Designing a nanobody against a helix-turn-helix domain-containing protein

The target is a helix-turn-helix domain-containing protein from Eubacteriales.

Target sequence: MSAHELVKRIRLSLGLSQMAFAQQMHVSFSTISRWENGHAQPNRLAIITLIDLCQKEQTCLELLPDLQVLSGNKSILS

Starting nanobody, numbered straight through from its first residue: QVQLQESGGGLVAAGGSLRLSCAASGNISDLLIIGWYRQAPGKERELVASITILGRTNYADSVKGRFTISRDNAKNTVYLAMASLKPEDTAVYYCAASDDIRGLIFPGNERYYQYWGQGTQVTVSS

Predicted complex (target, then binder):
Amino acid sequence: MSAHELVKRIRLSLGLSQMAFAQQMHVSFSTISRWENGHAQPNRLAIITLIDLCQKEQTCLELLPDLQVLSGNKSILS
Amino acid sequence: QVQLQESGGGLVAAGGSLRLSCAASGNISDLLIIGWYRQAPGKERELVASITILGRTNYADSVKGRFTISRDNAKNTVYLAMASLKPEDTAVYYCAASDDIRGLIFPGNERYYQYWGQGTQVTVSS
């Protein structure tokens, strides 16, 4: 699953507008827009925040493997 | 290279309190989660409590309301405050840490924790 599809699916599953999602993610509205349009990629901290949000809300848990893959869960990226 | 050093274990009467400390040193900036595991004689090691880099905590059902995990970032130390201790809490307590996102997803799966302390004994007398 692509990064922009994954981010959008998570937001919609949480029932959030882009503005409300930006508030939860501690980023600007324009950052959410760029992630969902594929013009930017979420960084590692954003991915960790998405995982935390899914676990806190107990939703999108089936998407956690895709978030792990997106994080690049490899030592060569560090 | 992350080193974890537990302290604060000992003998305490039932109903008593104890605070465990886990001092972390080395390349700690990449750690995503730190947790306390315990192992009683003849039992499998189990997660007791964990705290993520974002501050979210998790507790085993058997300790909820009695144990509190906290972090002091200035000292790079994680604490486990244990209250209303029971004989069933008798175990070796281990501090463990993970730099793997799978440790965030599955905080109770010890195989995702790369760094372990040597353990500290807690004995609760009846």

Nothing here was measured in a laboratory: the structures, the contacts and the effects of the mutations are all the output of a structure prediction model.

The first mutant carries R102V, in CDR3. It is a better predicted binder than the starting design and becomes the best design so far. R102 lies against the target's Q68, and V102 keeps that contact. Nearby, the binder's I101 now also reaches the target's I48. Q68 is uncharged, so the arginine's positive charge had no obvious partner there; a small hydrophobic side chain probably suits the spot at least as well.

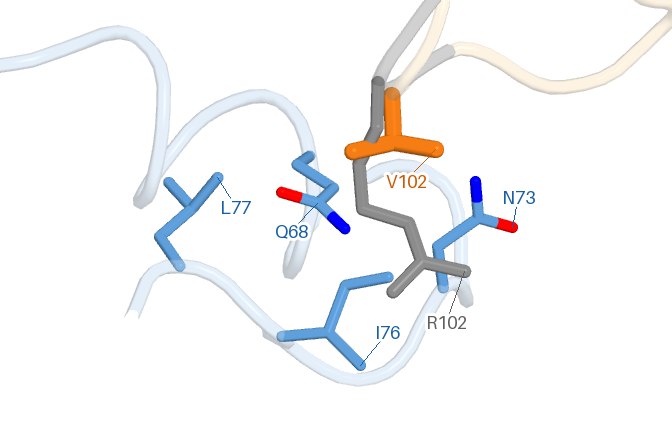
Close-up of R102V, with the old side chain in gray, the new one in orange and the target's Q68, N73, I76 and L77 in blue. Each close-up shows one of several predicted models, with close polar atoms joined by dashes; the description keeps to bonds found in a majority of the models.

The next mutant combines I53L and L54W, neighbors in CDR2. Predicted binding is much weaker, and the best design so far stays as it was. I53 makes only slight contact with the target's I48, whereas L54 sits against I48, T49 and D52. The model does not settle on a reliable placement for either new side chain, so there are no new contacts to compare. Tryptophan is much larger than leucine and may not fit the space L54 fills, but the two mutations came together and cannot be judged apart.

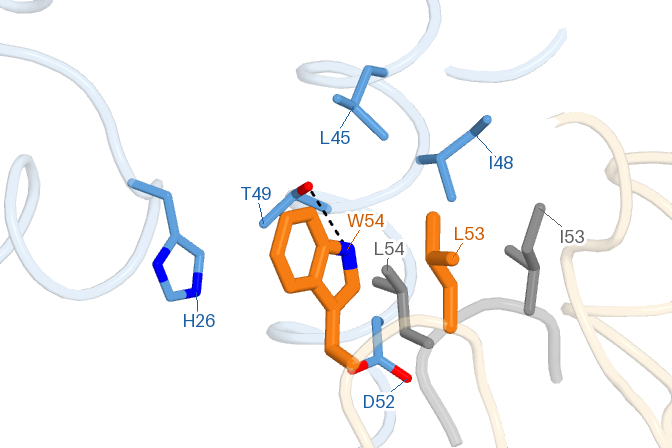
Close-up of I53L and L54W, with the target's H26, L45, I48, T49 and D52.

L54Q changes the same CDR2 position alone. The predicted effect is strongly negative, and the mutation is not kept. Q54 gains a hydrogen bond to the target's T49 and still touches D52, but it loses the contact with I48. Glutamine is close to leucine in size but polar, so the likely cost is the hydrophobic contact, which the new hydrogen bond does not appear to repay.

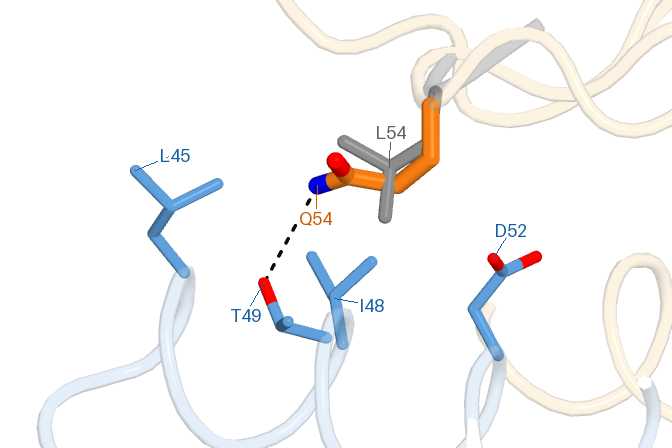
Close-up of L54Q, with the target's L45, I48, T49 and D52.

Two CDR3 mutations, D99Y and I101D, make up the next mutant. It is far less likely to bind, by the model, and is set aside. In the best design so far, the backbone of D99 hydrogen-bonds to the target's R44, and the side chain of I101 rests against R44, I48 and Q68. Neither replacement is placed with confidence. I101D puts a negative charge where a hydrophobic side chain met I48, a plausible source of trouble, though D99Y may contribute too.

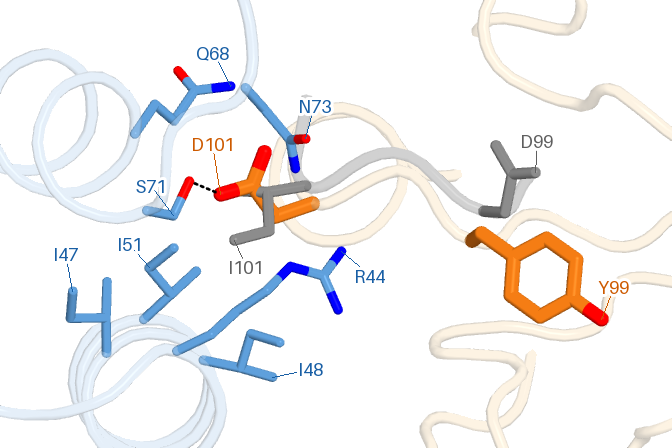
Close-up of D99Y and I101D, with the target's R44, I47, I48, I51, Q68, S71 and N73.

I53Y in CDR2 is then paired with F106T in CDR3. This mutant is a much poorer predicted binder, so the best design so far is unchanged. I53 has little contact to lose, only a light touch on the target's I48, while F106 lies against the target's L77. Threonine is smaller and more polar than phenylalanine, so it probably offers L77 less. The new side chains have no dependable position in the model, and the pair leaves open which mutation matters more.

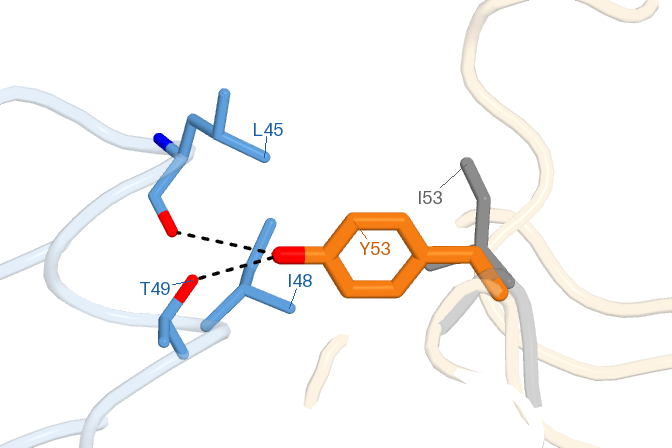
Close-up of I53Y, with the target's L45, I48 and T49.

I101K returns to position 101 in CDR3, this time by itself. It is predicted to weaken binding greatly and is rejected. I101 touches the target's R44, I48 and Q68; K101 has no trustworthy placement. Lysine would bring a positive charge close to R44, which is also positive, and would replace a hydrophobic partner of I48. Either could account for the loss.

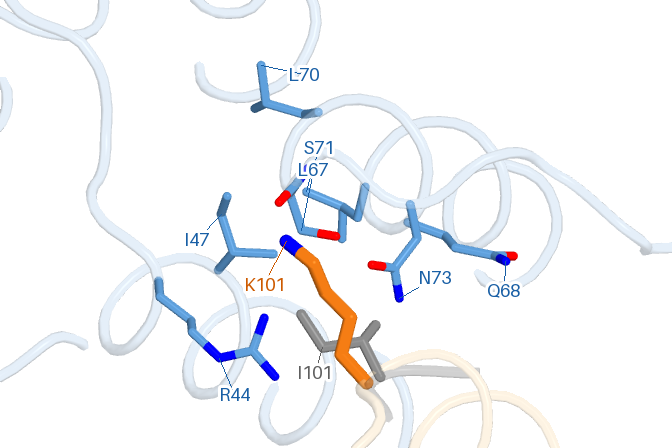
Close-up of I101K, laid onto the earlier design's pose, with the target's R44, I47, L67, Q68, L70, S71 and N73.

The following mutant joins L54I in CDR2 to L104V in CDR3. Predicted binding falls sharply, and neither mutation is carried forward. I54 keeps its contact with the target's I48 and D52 and picks up L45, but gives up T49. L104 had touched I48 while its backbone hydrogen-bonded to Q55; V104 only grazes both residues. Elsewhere, the binder's R56 loses its hydrogen bond to Q55, and I101 shifts from R44 toward I47 and I51, while L32 gains contact with R44. Valine is shorter than leucine and may reach I48 less well, but L54I could also share in the loss.

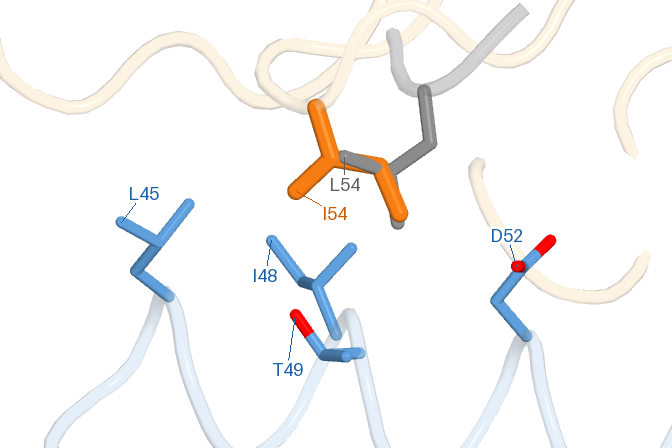
Close-up of L54I, with the target's L45, I48, T49 and D52.

L104A and Y112L, both in CDR3, come next. The predicted effect is again strongly negative, and the best design so far stands. L104 provides the contact with the target's I48 and the backbone hydrogen bond to Q55; Y112 lightly touches I76 and L77. The model gives no firm position for either replacement. Alanine removes most of the leucine side chain, so lost hydrophobic contact with I48 is a reasonable suspect, although Y112L cannot be excluded.

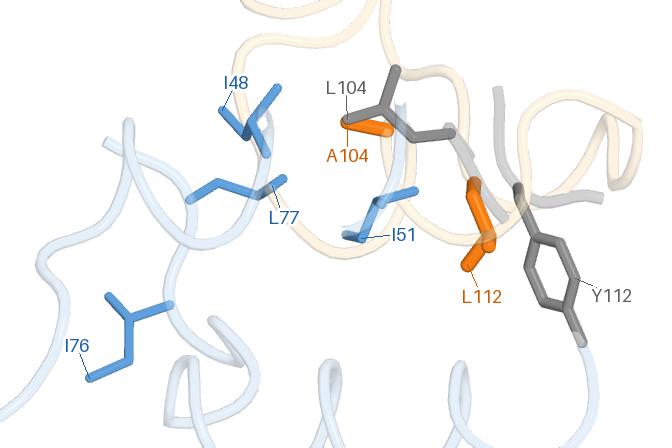
Close-up of L104A and Y112L, with the target's I48, I51, I76 and L77.

The next pair, L54K and R56D, lies in CDR2. This mutant is a far poorer predicted binder and is dropped. L54 sits against the target's I48, T49 and D52. R56 forms a salt bridge with D52, hydrogen-bonds to Q55 and touches K56. With the new side chains, the predicted arrangement is too uncertain to read. R56D would set a negative charge near the negative D52, where attraction would probably give way to repulsion; L54K also puts a charge near I48, so the blame cannot be divided.

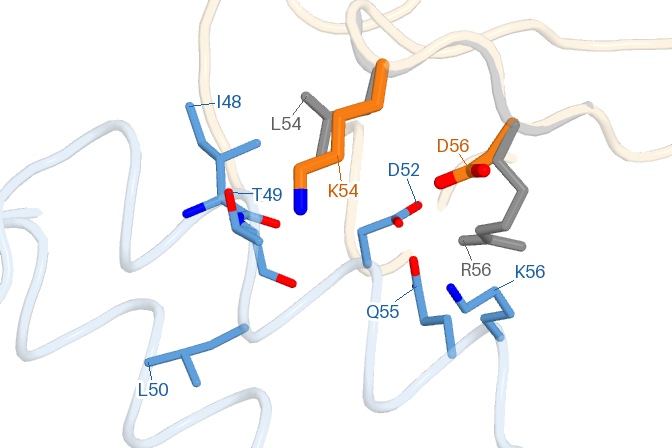
Close-up of L54K and R56D, laid onto the earlier design's pose, with the target's I48, T49, L50, D52, Q55 and K56.

T52M in CDR2 is combined with E110P in CDR3. The mutant is more likely to bind, by the model, and replaces the best design so far. T52 only brushes the target's D52, while M52 makes a fuller contact with it, perhaps because methionine is longer. Position 110 has no lasting contact with the target before or after the mutation. The contacts therefore point to T52M, but E110P was never tested alone and its share is unknown.

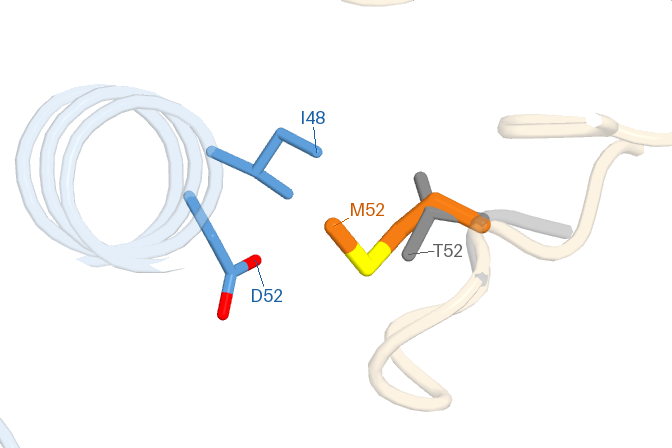
Close-up of T52M, with the target's I48 and D52.

Built on that design, the next mutant has R56Y in CDR2 and I105F in CDR3. It is predicted to weaken binding greatly, and both mutations are discarded. R56 holds its salt bridge with the target's D52 and its hydrogen bond to Q55, and I105 nestles against I51, L64 and Q68. Neither new side chain is confidently placed. Phenylalanine is bulkier than isoleucine and may be too large for this site, but R56Y may matter as well.

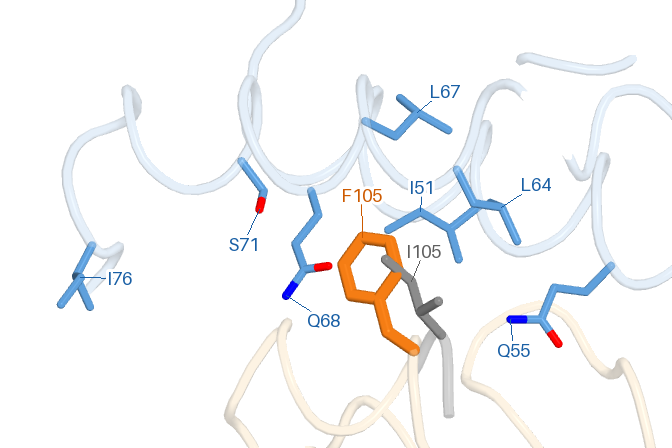
Close-up of I105F, with the target's I51, Q55, L64, L67, Q68, S71 and I76.

L54V in CDR2 now appears with F106W in CDR3. Predicted binding is much weaker, and the best design so far remains in place. V54 keeps only the contact with the target's D52, losing I48 and T49. In this design F106 has no stable contact with the target, and W106 has none either. The shorter valine probably fails to fill leucine's place, though the pairing prevents a firm verdict.

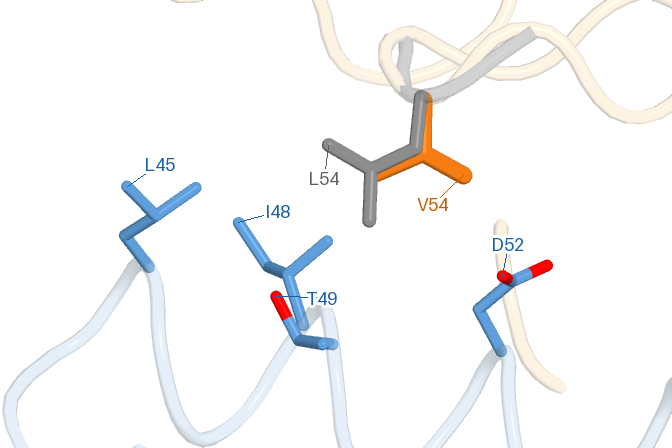
Close-up of L54V, with the target's L45, I48, T49 and D52.

L32N is a single mutation in CDR1. The predicted effect is negative, and large, so L32 is retained. L32 rests against the target's I48; N32 makes only faint contact with I48 and R44, and the binder's M52 loses its contact with D52. Asparagine is polar, and is likely to be a poor exchange for leucine beside a hydrophobic isoleucine.

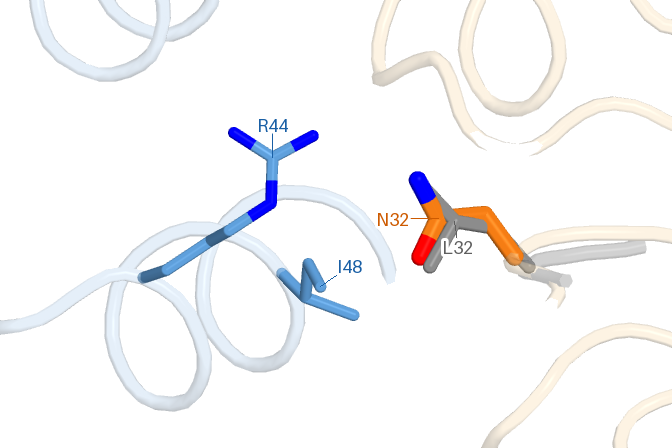
Close-up of L32N, with the target's R44 and I48.

The next mutant pairs L54F in CDR2 with V102R in CDR3, which restores the arginine of the starting design. It is a poorer predicted binder, though the drop is less severe than many before it, and it is not adopted. F54 keeps the contacts with the target's I48, T49 and D52 and adds L45, while R102 still touches Q68. These contacts do not explain the loss, and the pair does not show which mutation causes it.

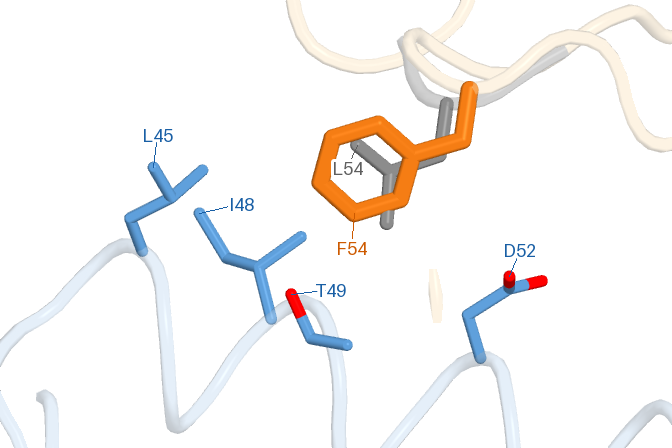
Close-up of L54F, with the target's L45, I48, T49 and D52.

I101L and L104V, both in CDR3, are tried together. The mutant is far less likely to bind, by the model, and the best design so far is kept. L101 still touches the target's I48 and adds I51 and N73, but leaves R44 and Q68. V104 keeps the backbone hydrogen bond to Q55 and loses its side-chain contact with I48. F106 gains contact with L77, without any sign of compensation. The shorter valine may again be part of the problem, but I101L cannot be cleared.

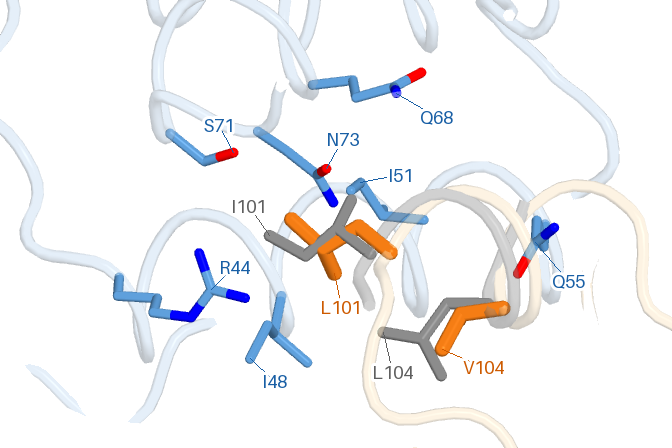
Close-up of I101L and L104V, with the target's R44, I48, I51, Q55, Q68, S71 and N73.

The next mutant carries R56T in CDR2 and I105V in CDR3. It is a better predicted binder and becomes the best design so far. T56 gives up the salt bridge with the target's D52 but hydrogen-bonds to it through both backbone and side chain, and it touches Q55 and K56. V105 makes a backbone hydrogen bond to Q55 and sits against L64 and P65, leaving I51 and Q68. Around them, M52 and P107 reach Q55 and I101 reaches N73, while the backbone hydrogen bond from D99 to R44 disappears. Threonine's small polar side chain probably makes up for the lost charge, but the gain belongs to the pair.

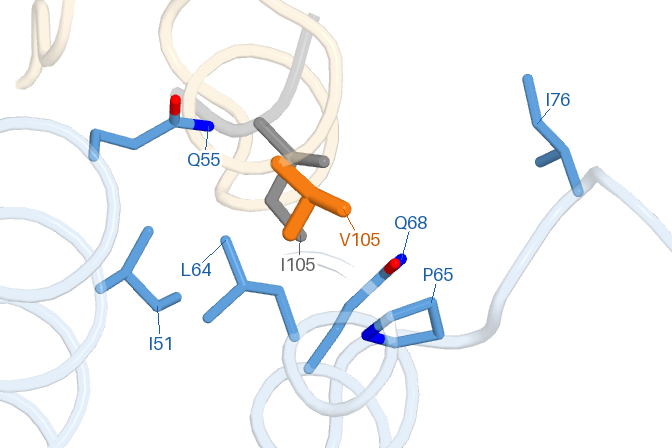
Close-up of I105V, with the target's I51, Q55, L64, P65, Q68 and I76.

This last mutant is the overall best, and its predicted binding is far stronger than that of the starting design. It carries T52M, R56T, R102V, I105V and E110P.

Best design: QVQLQESGGGLVAAGGSLRLSCAASGNISDLLIIGWYRQAPGKERELVASIMILGTTNYADSVKGRFTISRDNAKNTVYLAMASLKPEDTAVYYCAASDDIVGLVFPGNPRYYQYWGQGTQVTVSS

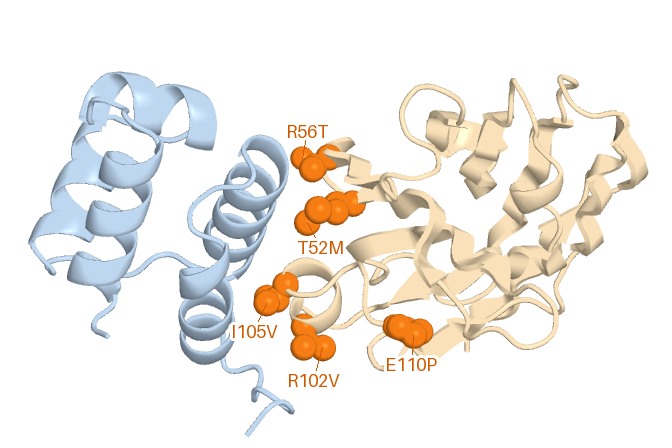
The whole complex, with the target in pale blue, the nanobody in pale orange and the side chains that differ from the start as orange spheres.

Overall, the predictions favor a binder that covers the target's I48 with hydrophobic side chains and meets D52 and Q55 with hydrogen bonds. Leucine is favored at position 54: glutamine alone is predicted to be much worse, and tryptophan, isoleucine, lysine, valine and phenylalanine all appear in weaker pairs. Leucine is also favored at 32, where asparagine alone does badly, and at 104, where valine and alanine fail only in combinations. Position 101 favors isoleucine. Lysine alone is strongly unfavorable there, and aspartate and leucine fare poorly in pairs.

Position 56 needs a side chain that can engage D52. Arginine and threonine both do so in favored designs, while aspartate and tyrosine occur in failed pairs. At 105, isoleucine and valine are both tolerated, and phenylalanine is doubtful. Valine is preferred to arginine at 102 beside Q68, and methionine at 52 looks useful, though it arrived with E110P. The main things to avoid are polar or charged replacements for the hydrophobic residues that meet I48, and a negative charge facing D52. Changes of size at these positions also call for caution, since even a similar hydrophobic side chain can accompany a large predicted loss.